# Nanobody design against an Oleiphilus OmpH family protein

The target is an OmpH family outer membrane protein from an unclassified Oleiphilus, or possibly one domain of it.

Target sequence: MKVLQYLALVFVLALTSVSANAEVKIGLIDMRAALFSSKAAQAYSDKMVADYKQQDLEVRAVSEAAQKLEMRLQNDAAIMSDSERAKLAADLEEKVQEFRYLKTKLDKALAEKRQEFLEQSRPNLDTVIQKLVEKESLDLILPREAALYAAPGMDYTSQIIEMLDALK

Starting nanobody, numbered sequentially along the chain: QVKLEESGGGLVQAGGSLRLSCAASGSISSIGEMGWFRQAPGKEREFVADIKLNYGIMYYADSVKGRFTIYRDNYKNTVYLQMNSLKPEDTAVYYCNAGGAYSYNQYWGQGTQVTVSS

Every structure and outcome here reflects how a computational model sees the interface, and none is a laboratory measurement.

1. The Y55F mutant is predicted to bind more favorably than the parent sequence, here the starting nanobody. The binder's Y55, in CDR2, hydrogen-bonds to target D107 and packs against D107, L110 and A111. Phenylalanine gives up the bonds to D107 but keeps that packing and a backbone hydrogen bond to target Y44. It also reaches target R114, while binder K52 gains contact with target L110. The site seems to value the ring more than its hydroxyl, which is costly to strip of water. Y55F is carried forward.

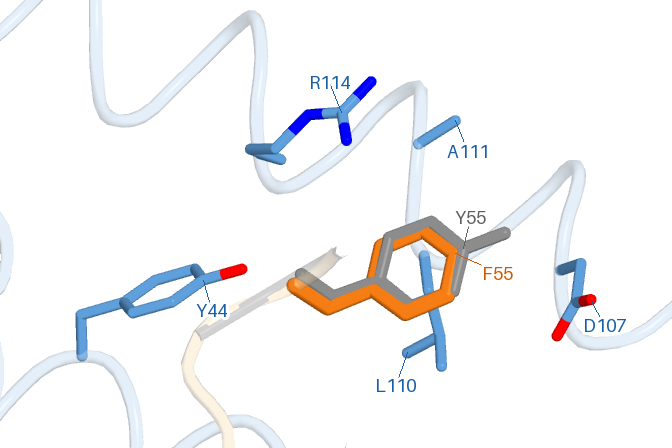
Y55F beside target Y44, D107, L110, A111 and R114, with the old side chain in gray, the new one in orange and target residues in blue. Only one of the repeated predictions is pictured each time, with dashes for its possible hydrogen bonds; some don't hold up in repeat predictions, and the text doesn't count them.

2. Predicted binding after M58K, in CDR2, is much weaker. The binder's M58 makes a backbone hydrogen bond to target S45, whereas lysine only grazes S45 and V49. Lysine could also supply that backbone bond, so its charged side chain probably shifts the loop away from the target helix. The change is dropped.

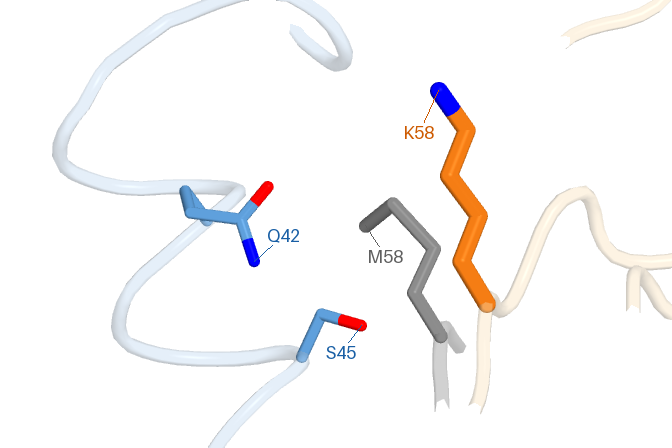
M58K with target Q42 and S45.

3. With N54D, in CDR2, the nanobody is expected to rank far below the parent sequence as a binder. Its N54 makes a backbone hydrogen bond to target R114, and the mutant has no reliably predicted pose. Aspartate might look like a good partner for arginine, and the contacts do not explain why it fares so badly. The binder keeps N54.

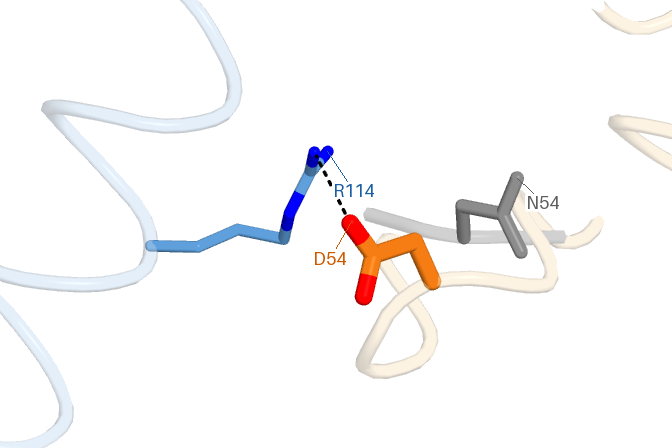
N54D with target R114.

4. Together, K52P and F55Y in CDR2 and A101G in CDR3 are predicted to be very detrimental to binding. In the parent sequence, K52 forms a salt bridge with target D56 and packs against L110, F55 lies against the helix bearing target D107 to R114, and A101 brushes target K103 and D107. The model cannot place the mutant with confidence. Proline removes a charge and constrains the backbone, making it a plausible cause, especially as the starting design docks with Y55. However, neither K52P nor A101G is tested alone. None of the changes is kept.

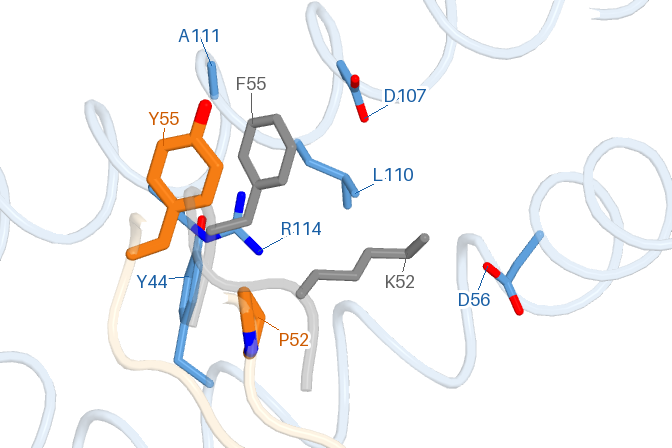
F55Y and K52P with target Y44, D56, D107, L110, A111 and R114.

5. The G99R mutant, changed in CDR3, is predicted to bind more favorably than the parent sequence. Glycine has no consistent contact with the target. Arginine packs against target R60, and binder Y75 regains a hydrogen bond to target D30. The added packing may outweigh the repulsion between like charges, perhaps because binder E33 and D50, the salt-bridge partners of R60 in the starting design, offset the charge. G99R joins the parent sequence.

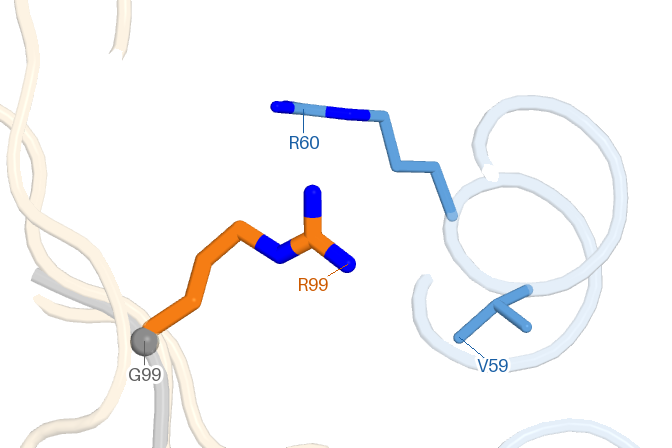
G99R with target V59 and R60.

6. Modelled binding after Y59R, in CDR2, is far weaker. The binder's Y59 rests against target V49 and D56, and with arginine no dependable pose emerges. Either the ring is needed or a long, positive side chain is unwelcome near target K53 and R60, and this mutant alone cannot tell which. Y59 stays.

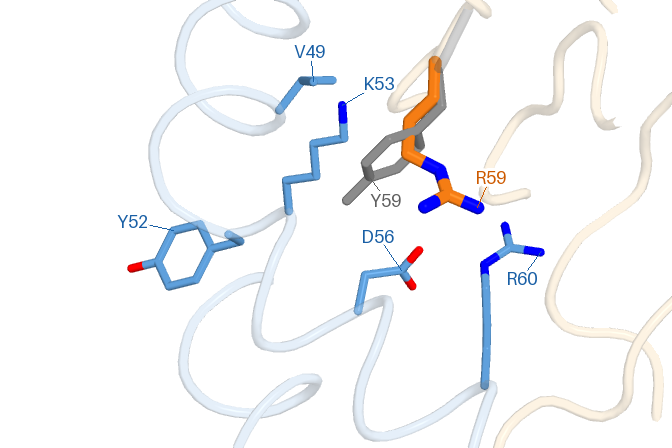
Y59R, laid onto the parent sequence's pose, with target V49, Y52, K53, D56 and R60.

7. With G56D, in CDR2, the nanobody likely ranks alongside the parent sequence. Glycine only skims target F36, Y44 and S45. Aspartate packs against F36 and forms salt bridges with target R32 and R114, and binder K65 pairs with target D46. Against that, binder N54 loses its backbone bond to R114, and binder R72 comes close to the like-charged target R32. The gains and losses appear to cancel, and the change is not adopted.

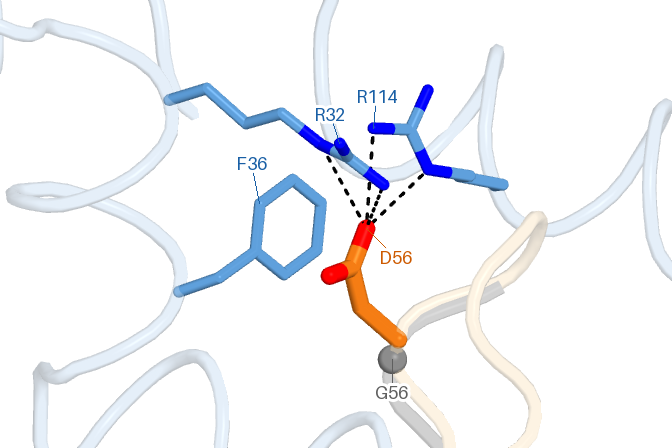
G56D with target R32, F36 and R114.

8. R99K is expected to be neutral for binding, relative to the parent sequence. Lysine keeps a positive charge near target R60 but no longer packs against it. Binder Y104 loses a backbone hydrogen bond to target S63, while binder K52 moves away from the like-charged target K103. Arginine's particular packing therefore seems dispensable, and either long, basic side chain may serve. The parent sequence retains R99.

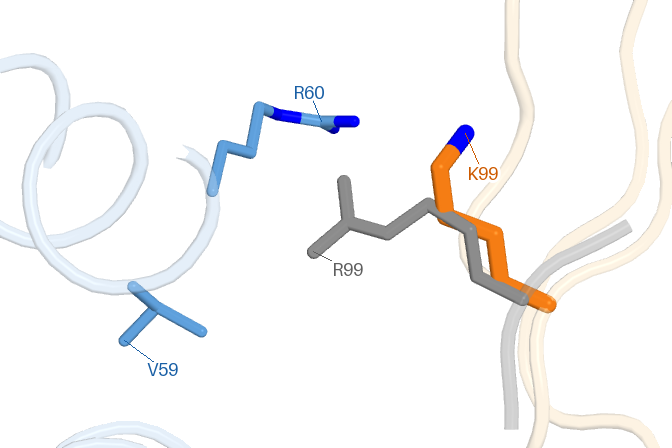
R99K with target V59 and R60.

9. In the simulated complex, the Y59S mutant is predicted to bind about as favorably as the parent sequence. Serine gives up the ring's packing against target V49 and D56 and makes only marginal contact with V49. Nearby, binder G56 gains a backbone hydrogen bond to target S45, I57 packs against S45, and K65 pairs with target D46, although binder Y75 loses its bond to target D30. Since the ring can be spared, the Y59R result more likely reflects arginine's charge or length. Y59S is not carried forward.

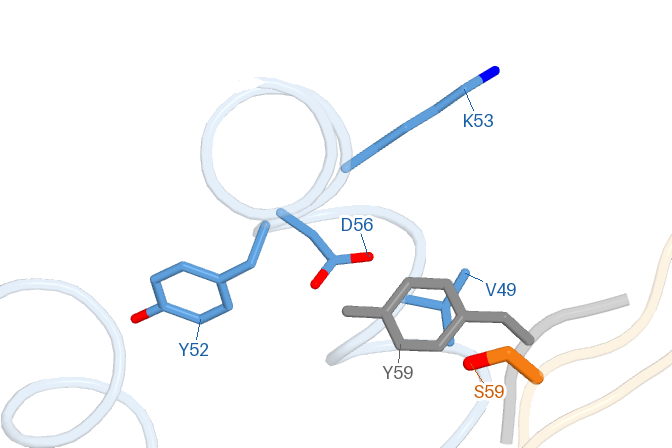
Y59S with target V49, Y52, K53 and D56.

10. Computed binding after I57L, in CDR2, is much weaker. The binder's I57 packs among target Y44, M48 and L110. Leucine keeps M48 and L110 but trades Y44 for S45. Binder F55 also loses its backbone bond to target Y44, and binder Y59 its packing against target D56. The isomers are similarly hydrophobic, so shape is the probable cause: isoleucine branches nearer the backbone and may hold the loop in a better position. I57 remains.

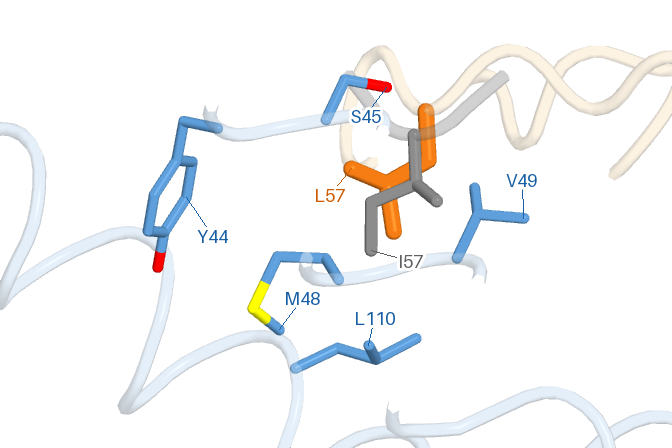
I57L with target Y44, S45, M48, V49 and L110.

11. With D50S in CDR2 plus Y102E and N105G in CDR3, the nanobody is expected to rank above the parent sequence as a binder. D50S replaces a salt bridge to target R60 with a glancing contact. Binder positions 102 and 105 only brush target F99 and Q67, respectively, both before and after. Elsewhere, binder R99 gains a salt bridge to target E64, M58 packs against target Q42, and E33 no longer sits close to the like-charged target D56. The benefit may come from these indirect adjustments, but no single change can be credited. All three are carried forward.

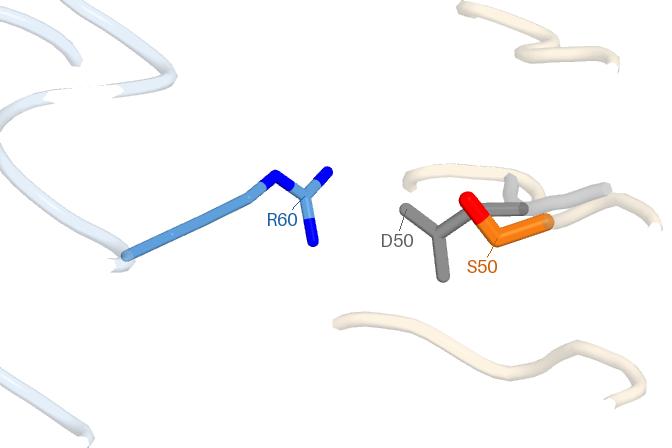
D50S with target R60.

12. R99K, now made in the updated parent sequence, is predicted to be neutral for binding. Lysine stays near target R60 but lacks arginine's salt bridge to E64, and binder K52 loses its packing against target L110. This suggests that the E64 bridge adds little and is not by itself the reason for the preceding gain. R99 is kept.

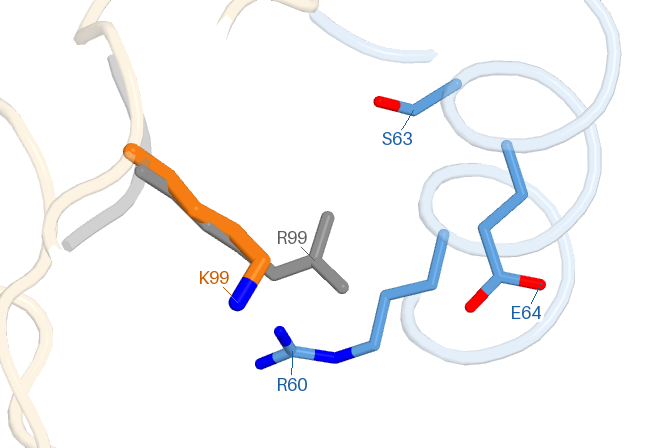
R99K with target R60, S63 and E64.

13. The Y104R mutant, changed in CDR3, is predicted to bind less favorably than the parent sequence. The binder's Y104 packs against target S63, A66, Q67, E70, V96 and F99, with a hydrogen bond to E70 and a backbone bond to S63. Arginine forms a salt bridge with E70 but keeps only the packing against A66 and F99, and binder R99 loses its bridge to target E64. A charge pair apparently cannot replace a broad ring lying between helices. The change is discarded.

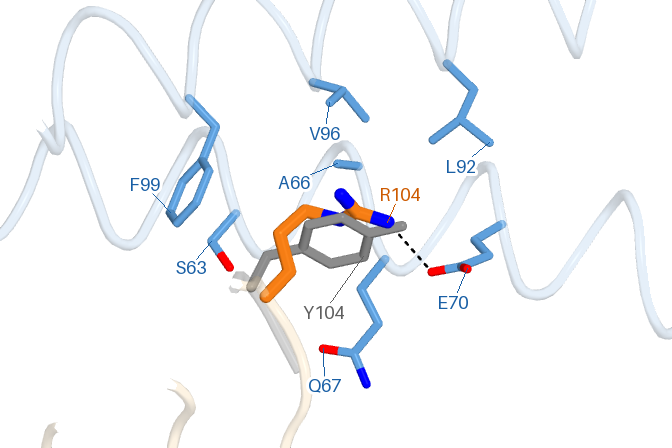
Y104R with target S63, A66, Q67, E70, L92, V96 and F99.

14. Predicted binding after G105N, which restores the original CDR3 residue, is about the same. Glycine and asparagine both make only slight contact with target Q67. This suggests that the gain in mutant 11 comes from D50S, Y102E or their combination. The parent sequence keeps G105.

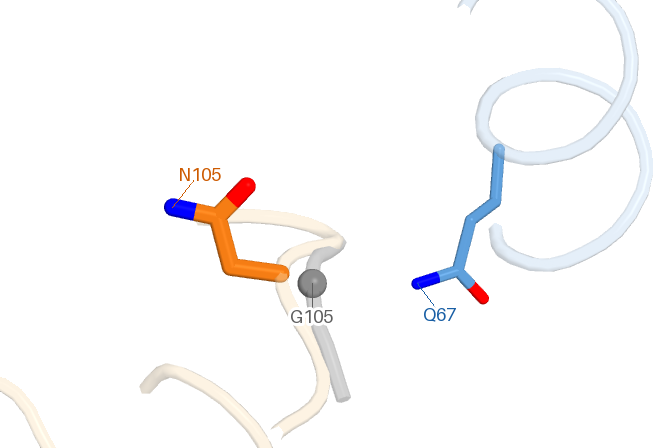
G105N with target Q67.

15. With F55L, the nanobody is expected to rank below the parent sequence as a binder. Leucine keeps the backbone bond to target Y44 and the packing against L110, and it reaches R114, but it loses phenylalanine's contact with D107 and A111. Binder I57 gains contact with target Y44, while binder R99 loses its bridge to target E64. Taken with Y55F, this points to a site best filled by a flat, nonpolar ring. F55 stays.

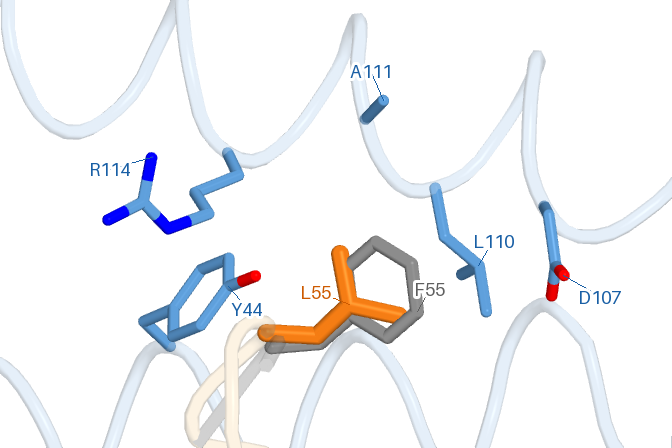
F55L with target Y44, D107, L110, A111 and R114.

The best design overall is mutant 11, which carries D50S, Y55F, G99R, Y102E and N105G. It is predicted to bind far better than the starting nanobody, and its interface is modelled with confidence.

Final sequence: QVKLEESGGGLVQAGGSLRLSCAASGSISSIGEMGWFRQAPGKEREFVASIKLNFGIMYYADSVKGRFTIYRDNYKNTVYLQMNSLKPEDTAVYYCNARGAESYGQYWGQGTQVTVSS

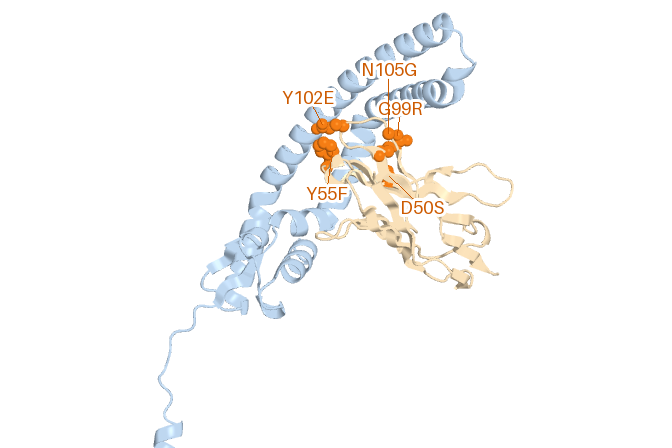
The whole final complex, with the target in pale blue, the binder in pale orange and side chains that differ from the start as orange spheres.

The predictions favor a binder whose CDR2 fits closely against the target helices bearing Y44 to V49 and D107 to R114. That means phenylalanine at binder position 55, isoleucine at 57, methionine at 58 and asparagine at 54. In CDR3, they favor tyrosine at 104, lying between target S63 to E70 and V96 to F99, and a long, basic residue at 99. Binder E33 and K52 supply salt bridges to target R60 and D56, and framework N74 and Y75 contact target A33, D30 and R144, though none of these binder positions is tested alone.

The modelled interface tolerates aspartate at binder position 56, serine at 59 and asparagine at 105, and the best design does without the salt bridge from position 50. The predictions argue against aspartate at 54, lysine at 58, arginine at 59 or 104, leucine at 55 or 57, and the combination containing K52P. On this target they generally reward preserving close packing and backbone hydrogen bonds over adding salt bridges.